# Shaping a minibinder against an ECF sigma factor

Our target is an RNA polymerase sigma-70 factor of the ECF subfamily, from Methylobacteriaceae, and the sequence here may cover just one domain of it. Sigma factors direct bacterial RNA polymerase to promoters.

The target sequence is: MLPAGTPADPDLRECLLGAIPALRAFAHALTDDGARGDDLVQDALLRAWSGADGAGDRDATAWLFTILRARFYAERRQRPRVGPRKREGLRPDPPERRRESVRPDRSETVRFREALRRLPDAQREALILVGGQRFTYGEAAAICGVAVGTLKSRVARARARLAAELERRPPRP

The site is formed mostly by helices, with some loop residues alongside, and it mixes hydrophobic side chains with charged ones. Facing it is a helical minibinder of 63 residues.

The starting binder is: MPGYAKRLLKLIKELMKDNPEKAKEMVKENKKRAKKQGINDEDGKQDLALDFFVYLYFYLVFN

Predicted complex (target, then binder):
């Protein structure tokens, strides 16, 4: 599965592989589609692997997120939104909950996902990078290609809007 | 108490019930982040709670 021409730096390989869970979380949130998100992760890893001579762990991780984000928006420009997003590709079948301990309340997870969906794209990605992925404002700003002040404003607005959405009664089917 | 805080408390309780050592780790990391960022005021503490909710959500989705 790895591309030909393995990088000479084993620390880079370990860094890129170690970032996969966080990258998947980000990709899932951007695409709202698990399969599409996983395709973006694979594409981003292949591109980073082929072109990365990163100096350190933090640089390589931020670079990987930058690649994934750039690929997401490039694909979106080529394929404008077709219609309302369907939920069937958003979530795989739930894991077997009965083989292990009690799982978190499913309705709270659904509510949070819906609240995230209602955020504007720029605000959502900023909050996920800073809050969810623990990037600094500077790192998140570099990933998004914006000034730090712009990123801080987006995060602040995202937090306020998320709080409002979480206090809202969810629509009934 | 704001409605988002009640929902965060519910998620934390469920996590602590099922994964108490992971929940302690996540709380400890969150405190370390607050100290590193110098968060001392009530607005900053609320921001941190919302960020922690985002962090907790991604843990639950990808666990």
């Amino acid at each position: 599965m790895l591309p030909a021409g393995t990088p000479a730096d084993p620390d880079l390989r370990e860094c890129l592989l170690g970032a996969i869970p966080a990258l998947r979380a980000f990709a899932h949130a951007l695409t709202d589609d698990g399969a599409r998100g996983d395709d973006l992760v694979q594409d981003a890893l292949l591109r980073a692997w082929s072109g990365a001579d990163g100096a350190g762990d933090r640089d390589a991780t931020a670079w990987l997120f930058t690649i994934l984000r750039a690929r997401f928006y490039a694909e979106r420009r080529q394929r404008p939104r077709v219609g309302p997003r369907k939920r069937e590709g958003l979530r795989p079948d739930p894991p077997e909950r009965r083989r292990e301990s009690v799982r978190p309340d499913r309705s709270e997870t659904v509510r949070f996902r819906e609240a995230l969906r209602r955020l504007p794209d720029a605000q959502r990605e900023a909050l996920i990078l800073v809050g969810g992925q623990r990037f600094t404002y500077g790192e998140a700003a570099a990933i998004c290609g914006v000034a730090v002040g712009t990123l801080k404003s987006r995060v602040a607005r995202a937090r306020a809007r998320l709080a409002a959405e979480l206090e809202r009664r969810p629509p009934r089917p | 108490m704001p409605g988002y805080a009640k929902r965060l408390l519910k998620l934390i309780k469920e996590l602590m019930k099922d994964n108490p050592e992971k929940a302690k780790e996540m709380v400890k990391e969150n405190k370390k982040r607050a100290k590193k960022q110098g968060i001392n005021d009530e607005d900053g503490k609320q921001d941190l709670a919302l960020d922690f909710f985002v962090y907790l959500y991604f843990y639950l989705v990808f666990n």

Nothing here is measured at the bench: every structure and binding effect is a computational prediction. Each mutant carries one swap, made on the running best and compared with it.

## 1. Y55A

Introduced into the binder, Y55A gives a predicted affinity that is conserved. Tyr55, in the binder's third helix, rests against the target's Gly132 and Arg134, whereas alanine only grazes them and Gly131. Elsewhere, binder Tyr4 loses its packing on target Ala163. The ring looks well placed, yet it seems to contribute little. The starting design remains the running best.

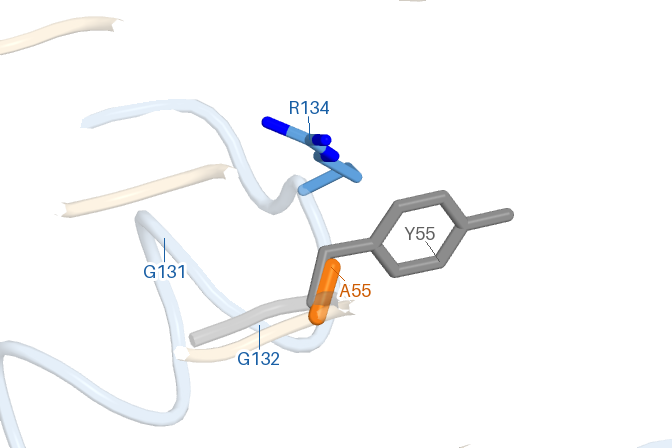
Y55A beside target Gly131, Gly132 and Arg134, with the old side chain in gray, the new one in orange and the target's residues in blue. Only one of the repeated predictions is pictured each time, with dashes for its possible hydrogen bonds; the description keeps to bonds found in a majority of the models.

## 2. E14L

In our computational screen, E14L is predicted to strengthen binding. Glu14, in the first helix, just brushes the target's Pro104 and Asp105, which puts one negative charge near another. Leucine is neutral and packs against Asp105. The gain could come from relieving repulsion or from the new packing, and it comes even though binder Tyr4 and Phe62 lose contact with target Ala163 and Arg24, respectively. We carry E14L forward.

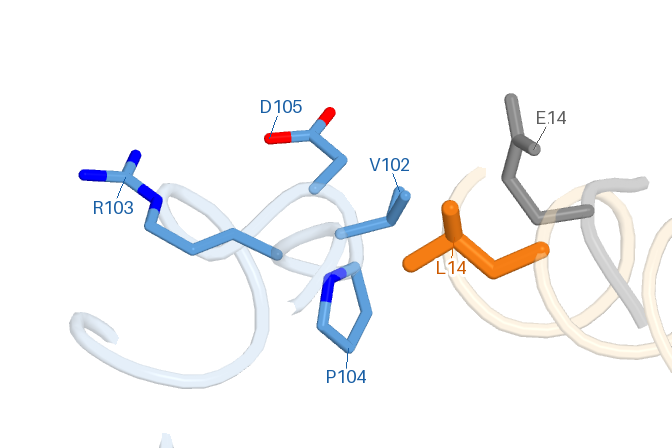
E14L next to target Val102, Arg103, Pro104 and Asp105.

## 3. D47N

D47N may leave the binder about as potent at binding the target as the running best, by prediction. Asp47, in the third helix, packs against target Arg159 and forms a salt bridge with it. Asparagine has nearly the same shape and keeps the packing, but it has no charge to pair. This salt bridge appears dispensable, perhaps because binder Asp51 pairs with the same arginine. We stay with Asp47.

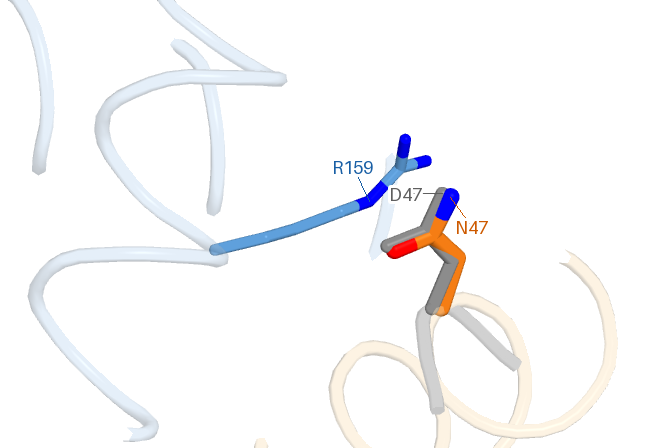
D47N and target Arg159.

## 4. F58G

With F58G in the binder, the computed affinity is compromised. Phe58 extends from the third helix into a hydrophobic patch made of the target's Ala25, Ala29, Leu116 and Ile128. Glycine makes only glancing contact with Pro21 and Ala25, although binder Phe62 now reaches Pro21. Removing the side chain leaves the patch uncovered, and glycine also tends to loosen a helix. This mutant cannot separate those explanations, and Phe58 stays.

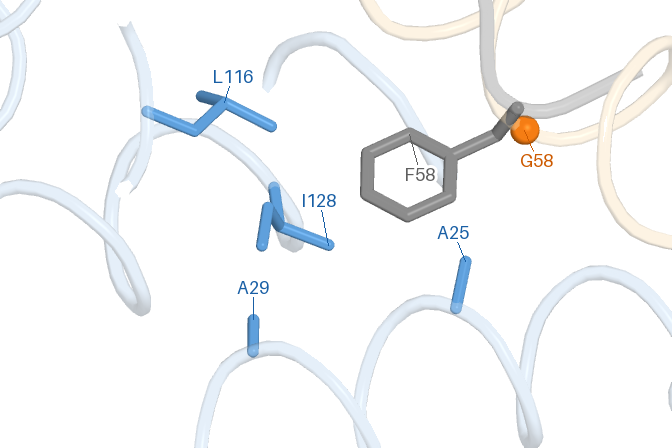
F58G among target Ala25, Ala29, Leu116 and Ile128.

## 5. Q46R

Our screen predicts that Q46R strengthens binding. Gln46, in the third helix, has only a faint contact with target Ala163, and the arginine has no consistent partner on the target at all. So the contacts don't explain this gain. Arginine is a good helix former and might steady the binder itself, but that is a guess. Q46R joins E14L in the running best.

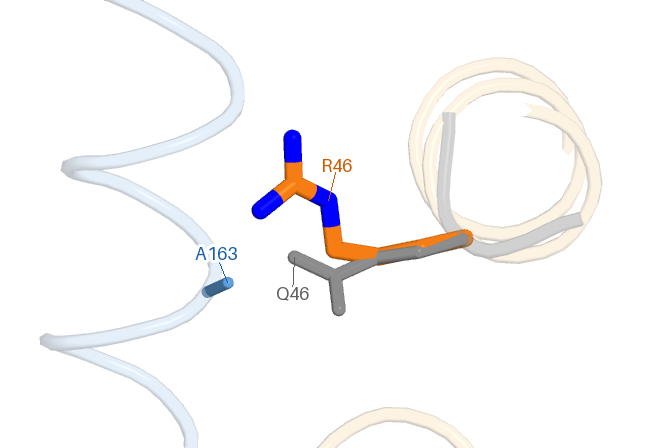
Q46R near target Ala163.

## 6. F53Y

F53Y is expected to leave the binder equally potent at binding the target. Phe53, in the third helix, lies against the target's Phe112 and Leu166. Tyrosine preserves that packing and adds a hydrogen bond to target Glu108. Meanwhile, binder Lys10 loses its salt bridge to that same glutamate, and binder Tyr57 comes off target Leu116. We may simply be trading one set of interactions for another, and we keep Phe53.

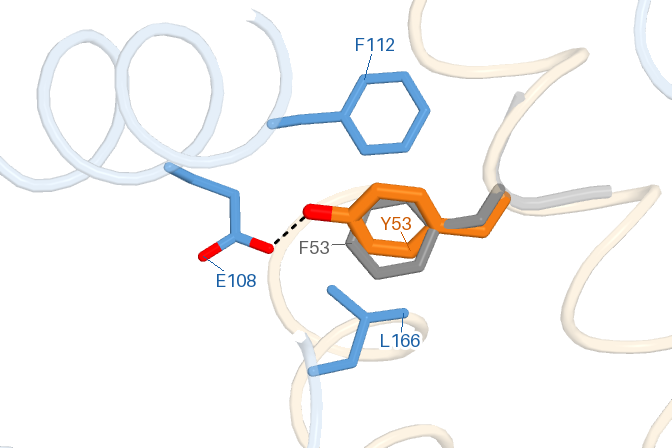
F53Y with target Glu108, Phe112 and Leu166.

## 7. L11A

Placed in the binder, L11A gives a modelled affinity that is about the same. Leu11, in the first helix, only skims the target's Glu108 and Thr109, and alanine has no lasting contact with the target. Binder Leu60 picks up Thr109, while binder Arg7 loses its packing on target Leu166 and its hydrogen bond to that residue's backbone. The bulk of leucine seems unnecessary here, but removing it gains nothing, so Leu11 stays.

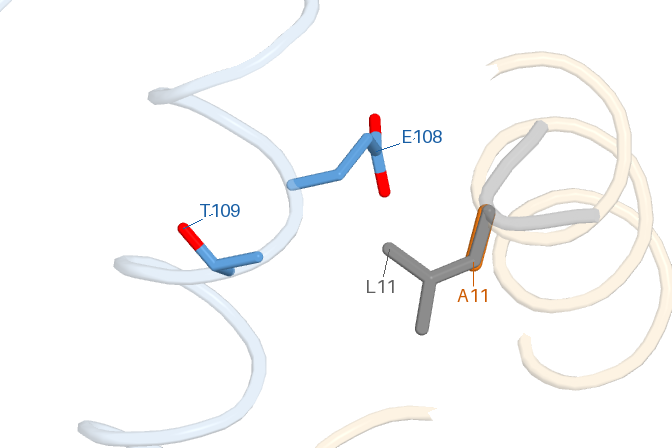
L11A beside target Glu108 and Thr109.

## 8. L11V

In the screen, L11V is predicted to leave binding essentially unchanged. Where leucine brushes target Glu108 and Thr109, the shorter, branched valine brushes only Glu108. Leucine, valine and alanine are all nonpolar, and within that range, size appears to matter little. The running best is unchanged.

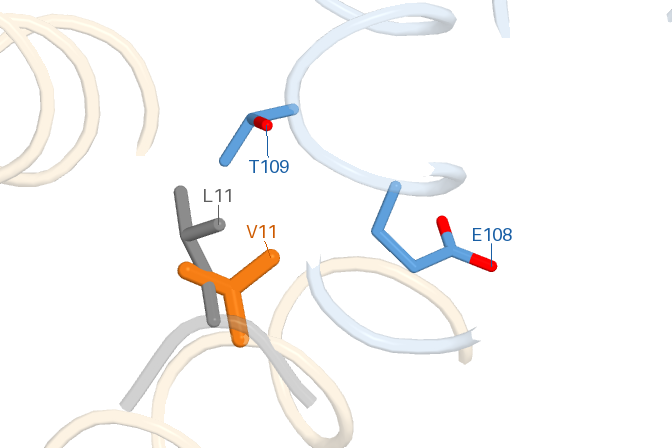
L11V beside target Glu108 and Thr109.

## 9. V54A

V54A may render the binder more potent at binding the target, according to the prediction. Val54, in the third helix, presses against the target's Phe112, Leu127, Ile128 and Gly132, and alanine keeps only Phe112. Binder Tyr55 also leaves Gly132, while binder Val61 gains packing on target Thr109.

Why would less contact help? One reading is that branched valine crowds this spot, and alanine lets the helix settle more comfortably. Alanine also favors a helix more than valine does. We carry V54A forward with E14L and Q46R.

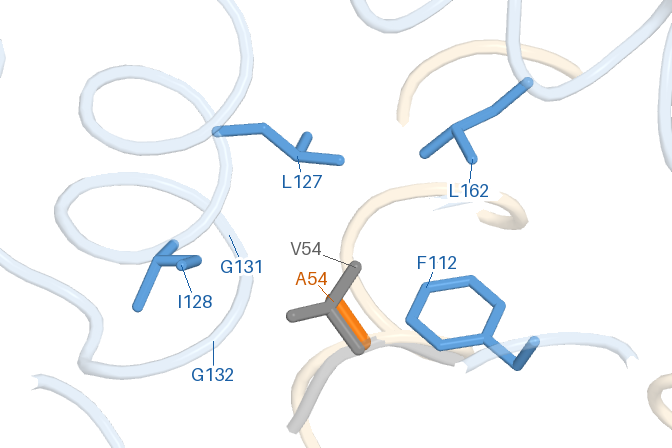
V54A surrounded by target Phe112, Leu127, Ile128, Gly131, Gly132 and Leu162.

## 10. Y4F

Introduced into the binder, Y4F gives a computed affinity that is reduced. Tyr4, early in the first helix, packs against target Leu166. Phenylalanine does so too, and adds contact with Glu167. The swap removes only a hydroxyl, and we see no lost hydrogen bond to the target, so the contacts leave the drop unexplained. Possibly a more polar ring suits the neighborhood of a glutamate. We keep Tyr4.

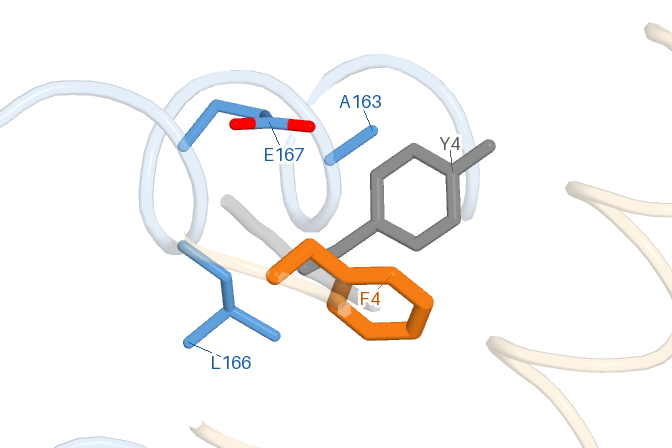
Y4F alongside target Ala163, Leu166 and Glu167.

## 11. R33F

In our screen, R33F is predicted to make little difference to binding. Arg33, in the second helix, lies against target Arg134, positive charge beside positive charge. Phenylalanine removes that pairing and packs on the target's Val130, Arg134 and Phe135. Binder Tyr4, Leu11 and Gln37 also gain packing, on target Ala163, Glu108 and Tyr137 respectively.

That sounds like progress, and the contacts don't tell us why it isn't. Arginines can stack on one another, so the original pairing may cost little. Arg33 remains.

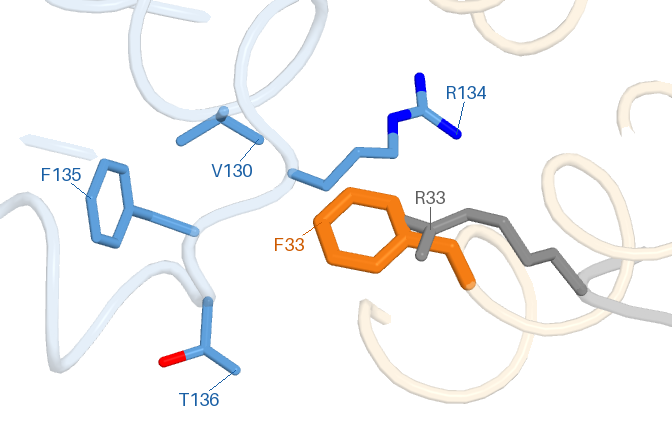
R33F with target Val130, Arg134, Phe135 and Thr136.

## 12. F58N

Relative to the running best, F58N is expected to leave the binder about equally potent. Phenylalanine covers the target's Ala25, Ala29, Leu116 and Ile128, while asparagine packs only on Ala25.

Now think back to glycine, which weakened predicted binding. If a small polar residue will do, full coverage of the patch is probably not essential. Glycine's problem may be its flexibility, or having no side chain at all, though it was tested before Q46R and V54A came in. We retain Phe58.

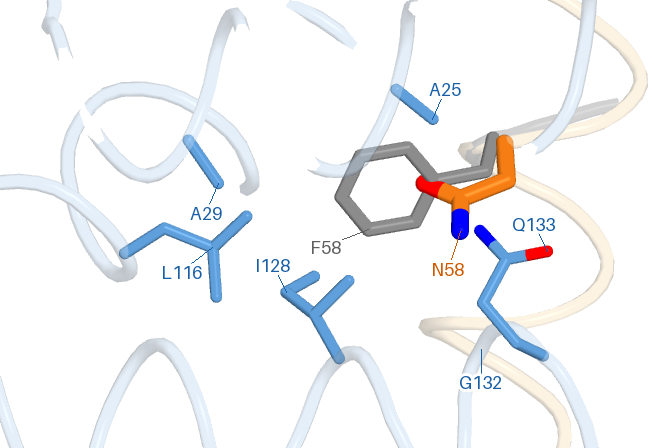
F58N among target Ala25, Ala29, Leu116, Ile128, Gly132 and Gln133.

## 13. D51H

Put into the binder, D51H gives a predicted affinity that is severely compromised. Asp51, in the third helix, sits against target Gly131 and forms a salt bridge with Arg159. With histidine, the complex cannot be modelled reliably, so we have no new contacts to read. The swap removes a negative charge and adds a bulky ring in what is probably a tight space, and either could be responsible. Asp51 stays.

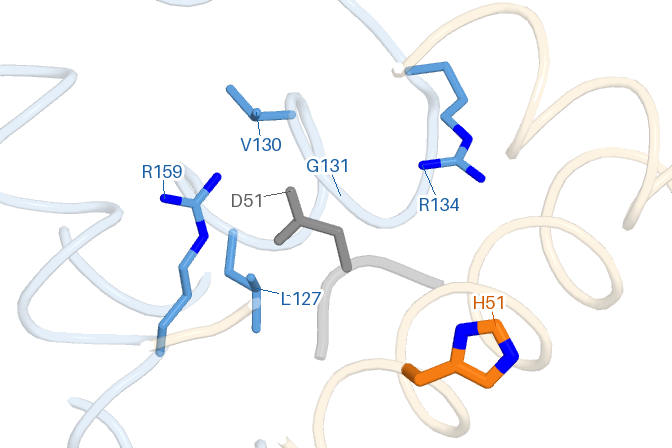
D51H, with the mutant laid onto the earlier design's pose, near target Leu127, Val130, Gly131, Arg134 and Arg159.

## 14. F52S

Our screen predicts that F52S greatly weakens binding. Phe52, in the third helix, makes only marginal contact with target Arg134, and the same is true of serine. The interface contacts therefore offer no explanation. A large hydrophobic residue that hardly meets the target may be supporting the binder's own core, a job that small, polar serine would do poorly. We keep Phe52.

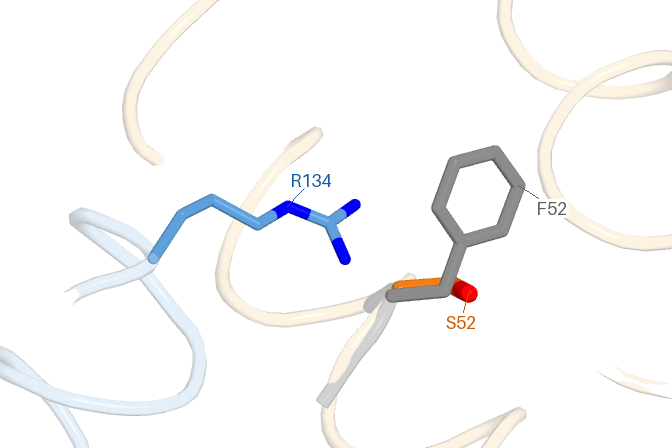
F52S near target Arg134.

## 15. V61M

V61M may leave the binder just as potent at binding the target, in the model. Val61, near the end of the third helix, packs on target Thr109, and the longer, more flexible methionine merely grazes it. That packing appeared along with V54A, but loosening it seems to cost little, so it is unlikely to explain the earlier gain alone. Val61 stays.

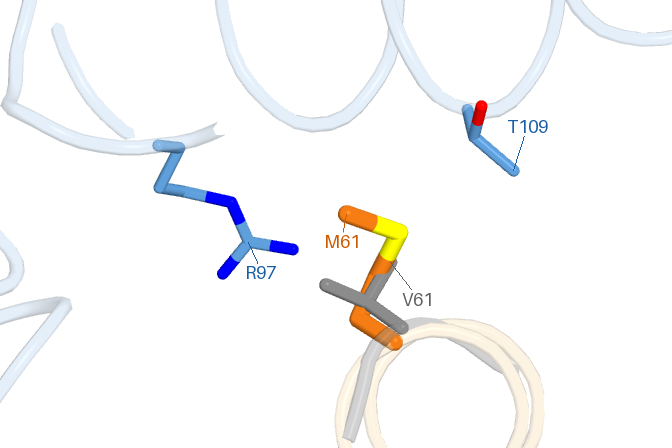
V61M with target Arg97 and Thr109.

## 16. L14A

Introduced into the binder, L14A gives a predicted affinity that is maintained. Leucine and alanine both pack against target Asp105 from the first helix. This helps us interpret E14L. Since alanine does about as well, that gain probably owes more to removing glutamate's negative charge than to adding leucine's bulk. The running best keeps Leu14.

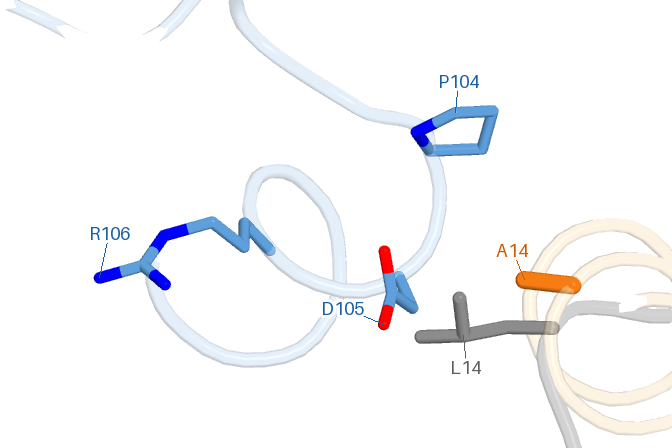
L14A next to target Pro104, Asp105 and Arg106.

## 17. L11E

In our computational screen, L11E is predicted to weaken binding sharply. Leucine only skims target Glu108 and Thr109, whereas glutamate packs against Glu108 and hydrogen-bonds to Thr109. Binder Tyr4 gains packing on target Ala163 and Glu167, and binder Arg33 bonds to the backbone of target Val130.

However, binder Gly3 loses its backbone hydrogen bond to Glu167, and binder Arg7 comes away from target Arg111 and Leu166. Pressing one acid against another is likely unfavorable, and the first helix appears to shift. Leu11 stays.

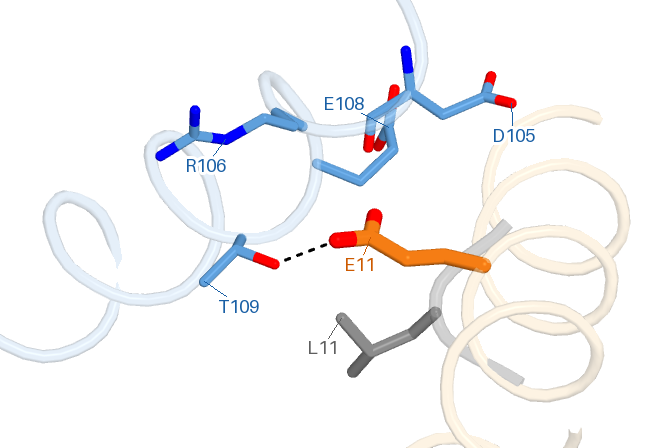
L11E among target Asp105, Arg106, Glu108 and Thr109.

## 18. N30W

N30W is expected to render the binder less potent at binding the target. Asn30, in the second helix, hydrogen-bonds to target Arg134. Tryptophan finds no stable contact with the target, although binder Arg46 now packs on target Ala163. The small amide seems to supply an acceptor for the arginine that the large ring cannot replace, and the ring's bulk may also be awkward. We keep Asn30.

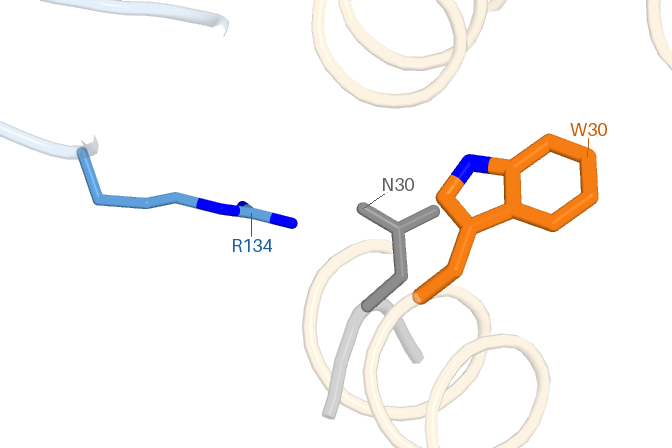
N30W and target Arg134.

## 19. L11H

With L11H in the binder, the predicted affinity is badly compromised. In place of leucine's light touch on target Glu108 and Thr109, histidine packs on Asp105 and Glu108 and hydrogen-bonds to the Asp105 backbone. Binder Tyr4 gains target Glu167. As with glutamate, though, binder Gly3 loses its bond to Glu167, and binder Arg7 loses its packing on target Arg111 and Leu166.

Histidine is not acidic, so charge repulsion cannot cover both cases. Alanine and valine are tolerated, which suggests that a sizable polar side chain here makes its own contacts at the expense of the first helix's placement. Leu11 is retained.

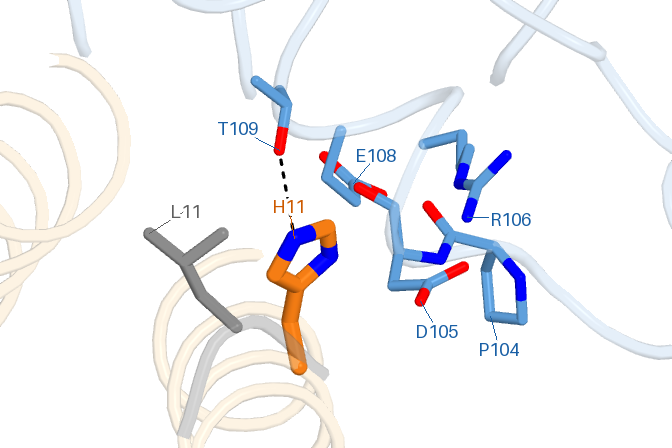
L11H among target Pro104, Asp105, Arg106, Glu108 and Thr109.

## The overall best design

The best design is E14L/Q46R/V54A. It is predicted to bind far better than the start, with a confidently modelled interface.

Its sequence is: MPGYAKRLLKLIKLLMKDNPEKAKEMVKENKKRAKKQGINDEDGKRDLALDFFAYLYFYLVFN

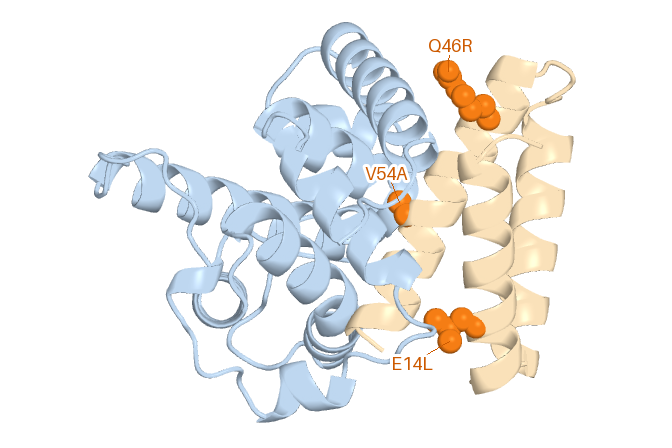
The whole final complex, with the target in pale blue, the binder in pale orange and the side chains that differ from the start as orange spheres.

## What this target wants from a binder

The predictions favor a third helix that lays Leu50, Phe53, Tyr57 and Phe58 across the target's hydrophobic surface, including Phe112, Leu116, Ile128 and Leu162, with a small alanine at binder position 54. For polar anchors, they favor binder Asp51 facing target Arg159 and binder Asn30 facing target Arg134. Phe52 is worth keeping, probably for the fold, and arginine is preferred to glutamine at 46 for reasons that remain unclear.

On the binder's first helix, they favor tyrosine at 4, a nonpolar residue at 11, and an uncharged one such as leucine or alanine at 14, opposite target Asp105. Binder positions 33, 47, 55 and 61 each tolerate the swap tried, as do 53 with tyrosine and 58 with asparagine.

The predictions argue against acids at binder positions 11 and 14, histidine at 11 or 51, tryptophan at 30, serine at 52 and glycine at 58. Across these mutants, the fit and charge of a side chain seem a better guide to predicted binding than how much contact it adds.